Edits to a minibinder against an SDR family oxidoreductase

The starting design was an 82-residue minibinder that lay across an SDR family oxidoreductase, pairing one strand with the target's N-terminal strands and resting a helix on either side. All structures and binding outcomes here were computed, and none was measured experimentally.

Target: MAGLVWAIGSILLKPLARLSVSDFQDTYHTNVIGAALAAQAAQQPLKAGKGSMVFFSSVAATQGFTNHAAISAAKAAVEGLSKALAAELAPDVRVNVIAPSLSQSKMAEPLLMNEAMAKGLAQMHPLGRLGQPSDFAGLVSLLLDPEKSGWITGAVIAVDGGRGALAVNGRGR

Starting design: MKITKEELDKKVAKFMEEFFDLLDELSEDNGVAGGVLQIDDEVNLIKIYPPKAKNKDSKKIAVKEPIKAVKDFVEENEELSQ

The predicted pose of the binder on its target:
Amino acid sequence: MAGLVWAIGSILLKPLARLSVSDFQDTYHTNVIGAALAAQAAQQPLKAGKGSMVFFSSVAATQGFTNHAAISAAKAAVEGLSKALAAELAPDVRVNVIAPSLSQSKMAEPLLMNEAMAKGLAQMHPLGRLGQPSDFAGLVSLLLDPEKSGWITGAVIAVDGGRGALAVNGRGR
Amino acid sequence: MKITKEELDKKVAKFMEEFFDLLDELSEDNGVAGGVLQIDDEVNLIKIYPPKAKNKDSKKIAVKEPIKAVKDFVEENEELSQ
């Protein structure tokens, strides 16, 4: 089996009024052009191996957050790119997306002056915690295994603790 | 398939752990970090460090065409974004 996983984290949080053309261009180049070039280079090996691609987008591709205009546009473009590649490379290569909610693990550390922030970030998720590597690994392996996911292509699968789809009121603890 | 399910799961788990470690290296203002996992006879990981750091400490087991293309692209864009 041949497989490719593309996973990029980017931080660019600015109000719309402060975003430059280069902010949009740089964010797009790193997230979207990088994914496209990886896919372009992997196309023939993956066809030969009947392999699959897994791209990481973001919950921010579909859920609106303040100060995310450049990141959200780029992550939504990754989802669009992935669907176009899934259509073009069928039936030989499957292409799927995981849309995560990612946080730096250091932001959850109680010894940093972000203990209240860490609790607040965790509670933005209906499942009440931040994501860990083990929350994604099983689905990535599943999407790379043709015996388990051979009928799955062009999918965008949220792995975000419910953040993108659910509104939950945190009343009383 | 050439790789066992246990070997696939182990490679993916390692990639996810390393990806999260790279995320912890991001700066608040500007940064990109991540990687590419290629599944074949050898496991390859490219670390994409924050542009300001220009770190090239990535460990590689083997180099294939897709990983090289992404590496060259990231290095070019780090220069442009500065």

The binder's first strand made backbone hydrogen bonds along target Gly3 to Ile11. Its first helix covered target Leu102 and Pro133 to Leu144, and its second met target His29 to Ala42. Below, edited residues are the binder's and the residues they touch are the target's. Each design was made from, and compared with, the best one so far, called the parent.

Design 1 carried K5Q, Q38L and I39V. Lys5, in the first helix, had formed salt bridges with Asp145 and Glu147; on the first strand, Gln38 had grazed Gly3 and Ile39 had paired with it. The prediction put this design far ahead of the start. Leu38 packed on Met1 and Val39 added backbone pairing with Ala2, while Gln5 kept only faint contacts. A better-seated strand end may have outweighed the lost salt bridges, though no edit was isolated. All three were carried forward.

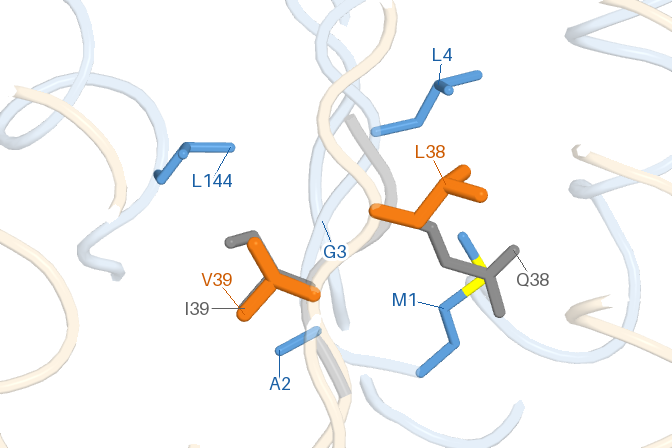
I39V and Q38L beside target Met1 to Leu4 and Leu144, with old side chains gray, new ones orange and target residues blue. Throughout, dashed lines are the polar contacts of just the one model drawn; the discussion ignores those that don't recur across predictions.

Design 2 made G34F, L38Q and D40W along the first strand. Gly34 had brushed Ala7 and Ile8, Leu38 had packed on Met1, and Asp40 had hydrogen-bonded to the Met1 backbone. The modelled binder held the target less firmly. Phe34 reached Trp6 and Ile8, Gln38 stayed on Met1, and Trp40 met Met1 and Pro45. The first helix lost some packing on Leu102, perhaps displaced by the added bulk.

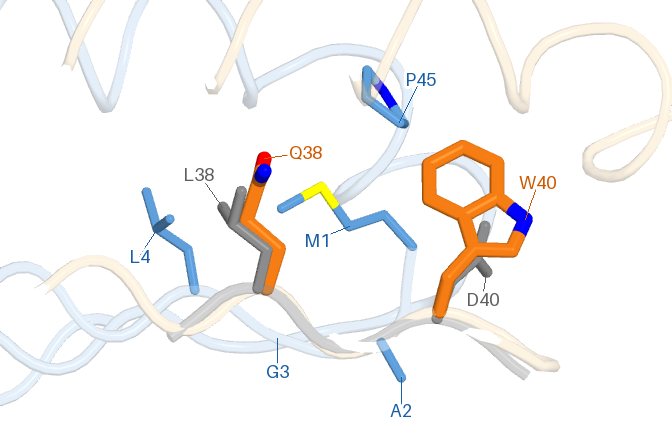
D40W and L38Q near target Met1 to Leu4 and Pro45.

Design 3 combined D9Y and L37I. Asp9, in the first helix, had hydrogen-bonded to Ser141, and strand residue Leu37 had paired with and packed on Val5. The edits appeared highly unfavorable to predicted binding. Ile37 kept those contacts, while Tyr9 spread over Leu144 to Pro146. Binder Leu8 and Val12 each lost packing, suggesting that the ring unseated the helix.

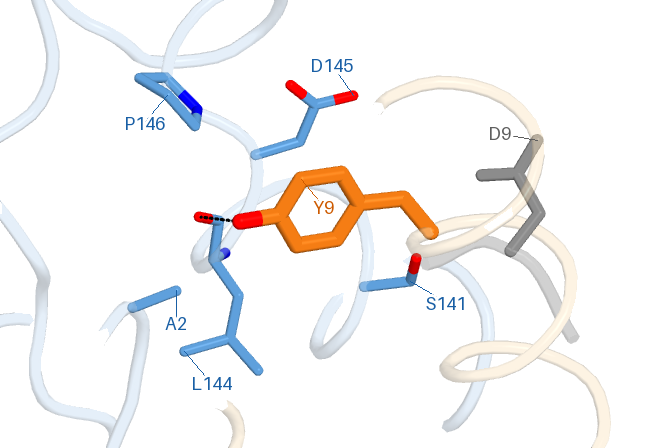
D9Y near target Ser141 and Leu144 to Pro146, with the old binder laid onto the new pose.

Design 4 introduced F20M, L26M and V74A. Phe20, in the first helix, had packed among Leu102, Gly131, Gln132, Pro133 and Phe136. Loop residue Leu26 had skimmed Ile11 and Lys106, and second-helix Val74 had rested on Pro45. Together the edits weakened computed binding. Met26 packed on Ile11 and Ala74 kept Pro45, but Met20 lost Gly131, possibly because a flexible chain filled this site less well than a ring.

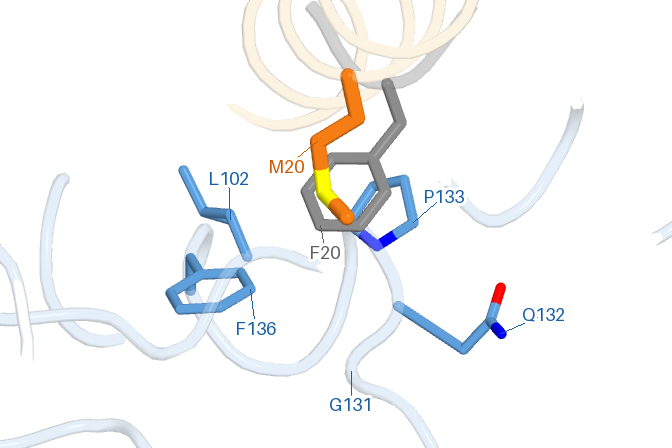
F20M among target Leu102, Gly131 to Pro133 and Phe136.

Design 5 paired F20W, at the same site, with V32Q, where the strand's valine had touched Ile8 and Thr30. The predicted verdict was much worse. Gln32 gained a hydrogen bond to Thr30, but both Trp20 and binder Phe19 lost Leu102. The indole may have been too large for the site.

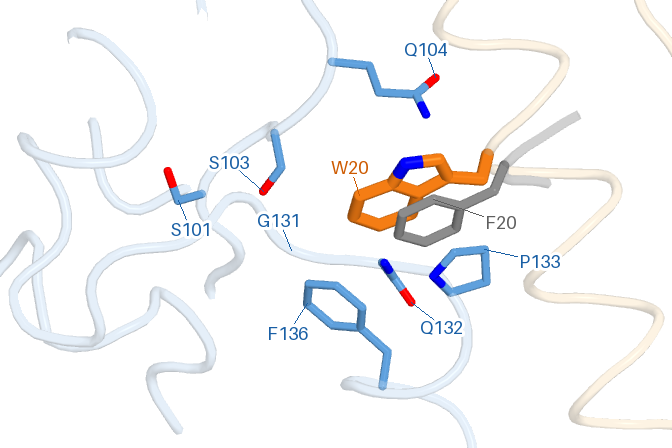
F20W near target Gln104, Gly131 to Pro133 and Phe136.

Design 6 carried A13P, V70H and F73H. Ala13, in the first helix, had lightly touched Ala137; in the second, Val70 had packed on Trp6 and Phe73 on Met1. These edits seemed to hurt predicted binding severely, and the binder could not be placed reliably. Proline may have disrupted the helix, and the histidines put polar groups against nonpolar partners.

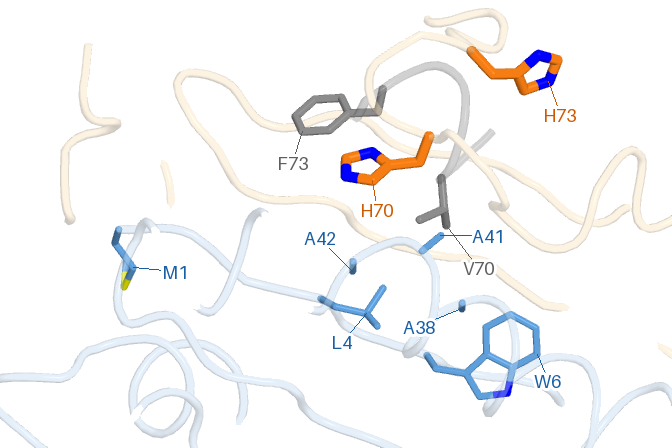
V70H and F73H near target Met1, Trp6, Ala38 and Ala41.

Design 7 made V12N and L26V. Val12, in the first helix, had packed on Ala137 and Val140, whereas Leu26 had only grazed the target. It was predicted to fall far behind the parent. No dependable pose emerged, plausibly because asparagine's amide lacked partners on that hydrophobic surface.

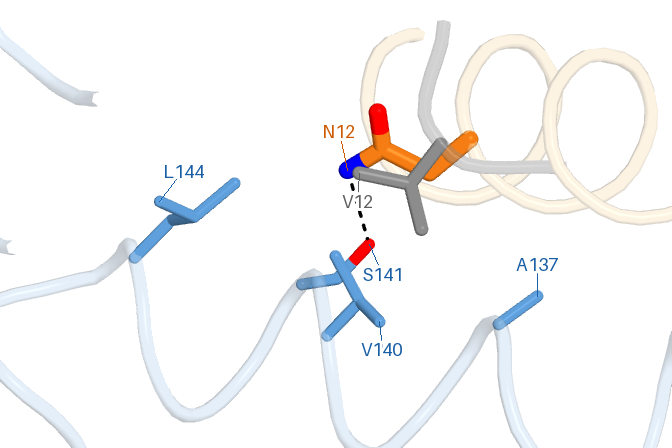
V12N beside target Ala137, Val140, Ser141 and Leu144.

Design 8 combined V36F and D40F on the first strand. Val36 had packed on Trp6 and Ile8, and Asp40 had bonded to Met1. With these edits, the modelled binder held the target more firmly. Phe36 lay on Trp6, Phe40 reached Ala2, Pro45 and Leu46, and binder Gln5 gained a hydrogen bond to Lys148. Covering more nonpolar surface probably helped. Both edits were kept in the new parent.

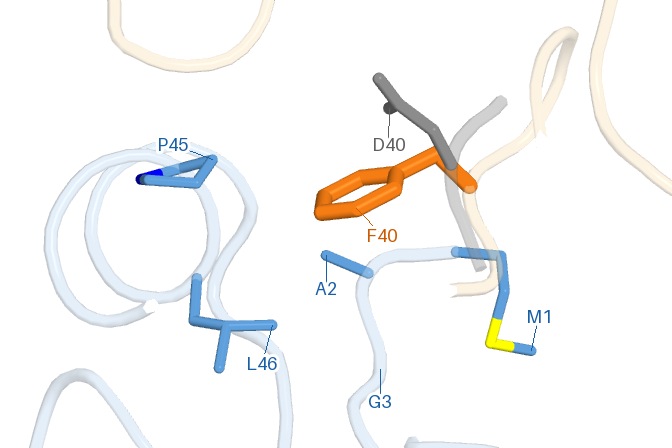
D40F among target Met1 to Gly3, Pro45 and Leu46.

Design 9 applied F20M, L26M and V74A to this parent. Phe20 had occupied its usual site, Leu26 had brushed Ser105 and Lys106, and Val74 had packed on Pro45. The set appeared strongly unfavorable to modelled binding. Met26 reached Ser10 and Ile11, but Met20 again lost Gly131 and Ala74 only skimmed Pro45, suggesting looser packing under both helices.

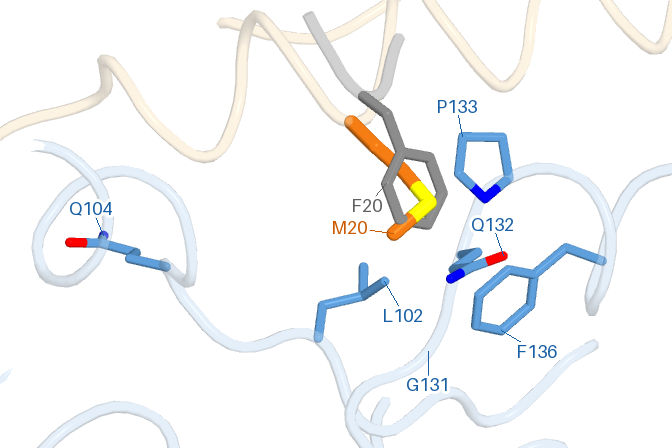
F20M near target Leu102, Gln104, Gly131 to Pro133 and Phe136.

Design 10 introduced F40D, N44Q and I67V. Phe40 had covered Ala2, Pro45 and Leu46, second-strand Asn44 had made no lasting contact, and second-helix Ile67 had packed on Trp6 and Leu37. The edits greatly weakened predicted binding. Asp40 merely brushed Met1 and Ala2, Gln44 stayed clear, and Val67 lost Trp6. Either loss of hydrophobic contact could have been responsible.

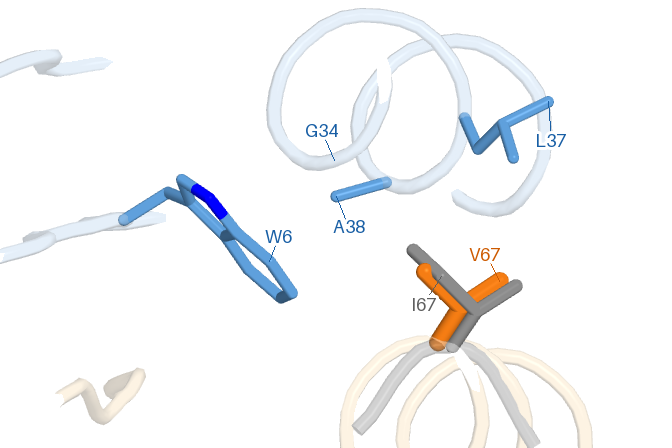
I67V near target Trp6, Gly34, Leu37 and Ala38.

Design 11 paired F20M with V32T. Phe20 had spanned Leu102 to Phe136, and Val32 had packed on Thr30. The computed result was far worse. Met20 touched Ser103 but lost Leu102 and Gly131, and Thr32 left Thr30. Both changes likely cost nonpolar packing.

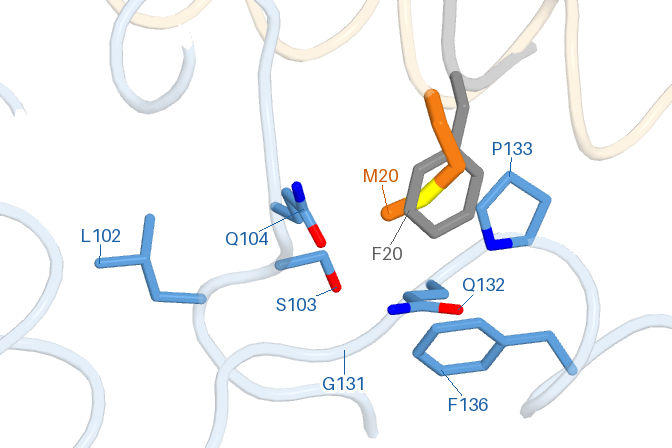
F20M near target Leu102 to Gln104, Gly131 to Pro133 and Phe136.

Design 12 carried G34M, I67M and Q82R. Gly34 had grazed Ala7 and Ile8, Ile67 had touched Trp6 and Leu37, and C-terminal Gln82 had brushed Ala48. The combination looked very harmful to predicted binding. Met34 packed on Trp6 and Ile8, Met67 lost Trp6, and Arg82 made no stable contact. As with Phe34, a side chain here may have crowded the paired strands.

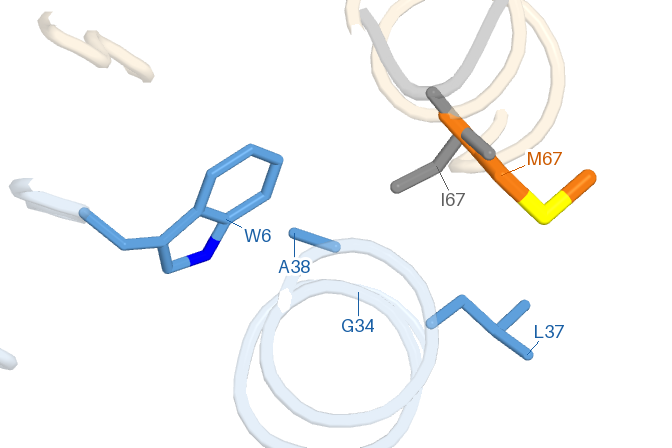
I67M beside target Trp6, Gly34, Leu37 and Ala38.

Design 13 made L26M, A33V and P66H. Leu26 had skimmed Ser105 and Lys106, strand residue Ala33 had paired with Gly9, and second-helix Pro66 had packed on Trp6 and Ile8. The prediction placed it behind the parent. Val33 and His66 kept those contacts, Met26 held none, and binder Val32 lost Thr30. These small differences did not clearly explain the result.

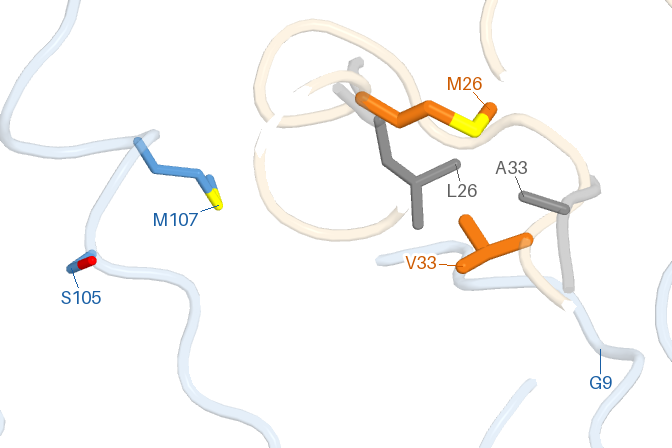
A33V and L26M near target Gly9, Ser105 and Met107.

Design 14 combined L23Q and F36V. Leu23, in the first helix, had packed on Leu102, and Phe36 on Trp6. The binder was predicted to grip the target less firmly. Val36 still touched Trp6, but Gln23 moved to Ser105, and binder Phe19 and Phe20 also lost Leu102. The polar side chain may have broken up that hydrophobic cluster.

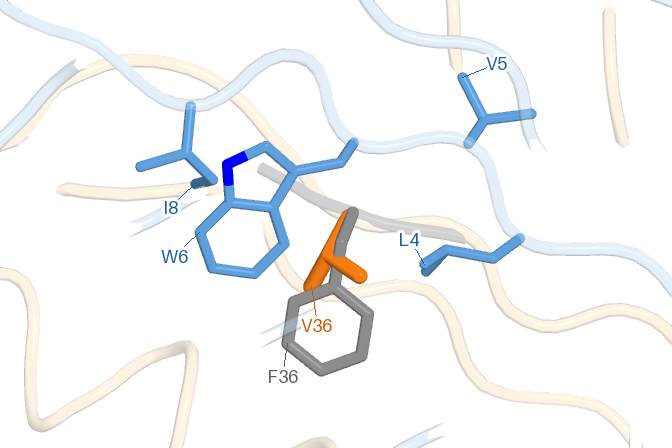
F36V beside target Leu4 to Trp6 and Ile8.

Design 15 introduced G34D and D41R. Gly34 had lain close to Ala7 and Ile8, and Asp41, in the loop after the strand, had hydrogen-bonded to the Met1 backbone. The pair appeared deeply unfavorable to computed binding. No reliable placement was found. Asp34 may have buried a charge, and Arg41 may have suited the target's positively charged N-terminus poorly.

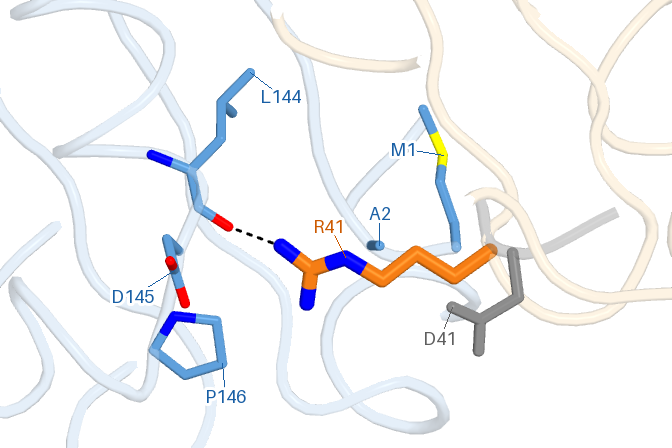
D41R near target Met1, Ala2 and Leu144 to Pro146.

Design 16 paired Q5I with V63K. Gln5 had hydrogen-bonded to Lys148, and second-helix Val63 had packed on His29 and Thr30. The edits sharply weakened predicted binding. Ile5 could not make that bond, and Lys63 kept only His29; either loss may have mattered.

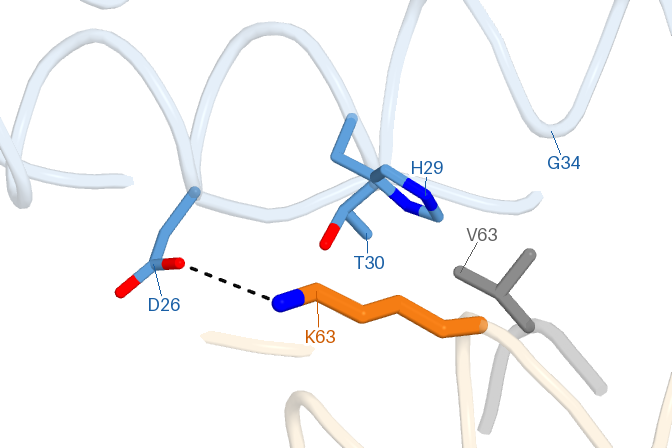
V63K beside target Asp26, His29, Thr30 and Gly34.

Design 17 carried S27L, V32T and V39H. Loop residue Ser27 had made no regular contact, Val32 had touched Thr30, and Val39 had packed on Met1 and paired with Gly3. The modelled outcome was much worse, and the pose was too uncertain to interpret. Polar side chains at both ends of the strand may have undermined its pairing.

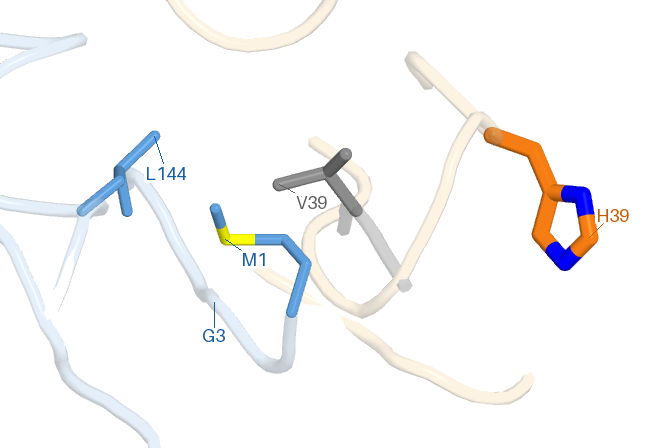
V39H near target Met1, Gly3 and Leu144, with the variant laid onto the parent's pose.

Design 18 made F20H, L37A and V63G. Phe20 had filled the site beside Leu102, Leu37 had paired with Val5, and Val63 had touched His29 and Thr30. These edits seemed to damage predicted binding badly. The binder shifted: His20 kept only Pro133, Ala37 moved to Trp6 and Ile8, and Gly63 lost contact. Shrinking side chains in all three segments probably let the strand slip out of register.

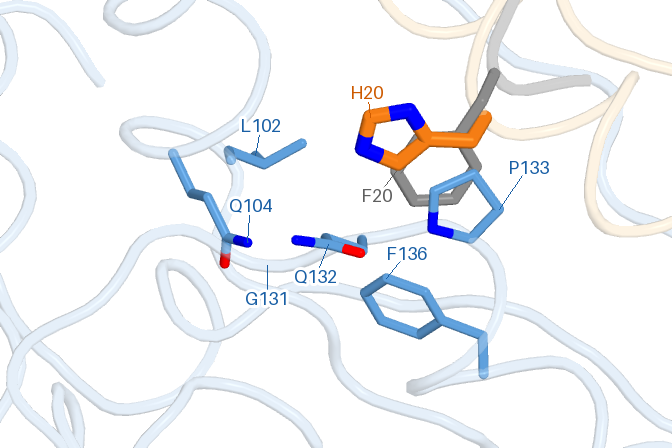
F20H near target Leu102, Gln104, Gly131 to Pro133 and Phe136.

The best overall was design 8, carrying K5Q, V36F, Q38L, I39V and D40F. It was predicted to bind far better than the start, with a confidently modelled interface.

Final design: MKITQEELDKKVAKFMEEFFDLLDELSEDNGVAGGFLLVFDEVNLIKIYPPKAKNKDSKKIAVKEPIKAVKDFVEENEELSQ

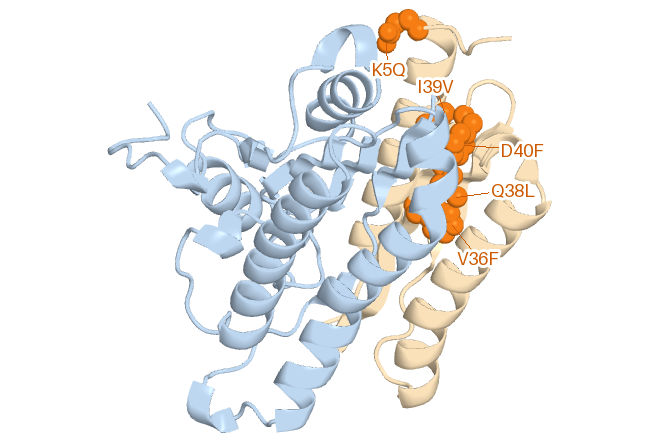
The final complex, with the target pale blue, the binder pale orange and side chains that differ from the start as orange spheres.

Because edits always came in groups, single-position preferences remain inferences. The predictions favored a binder strand paired with target Met1 to Gly9, with glycine at position 34, nonpolar side chains at 32 and 36 to 39, and Phe40 against target Pro45 and Leu46. In the first helix they favored Val12 on target Ala137 and Val140, Phe20 and Leu23 around target Leu102, and polar Gln5 and Asp9 bonding to target Lys148 and Ser141. In the second they favored Val63, Ile67, Val70 and Val74 on the target's Trp6 and neighboring helix. They disfavored designs that replaced Phe20 or Gly34, put proline inside the first helix, or made the hydrophobic contacts polar or smaller.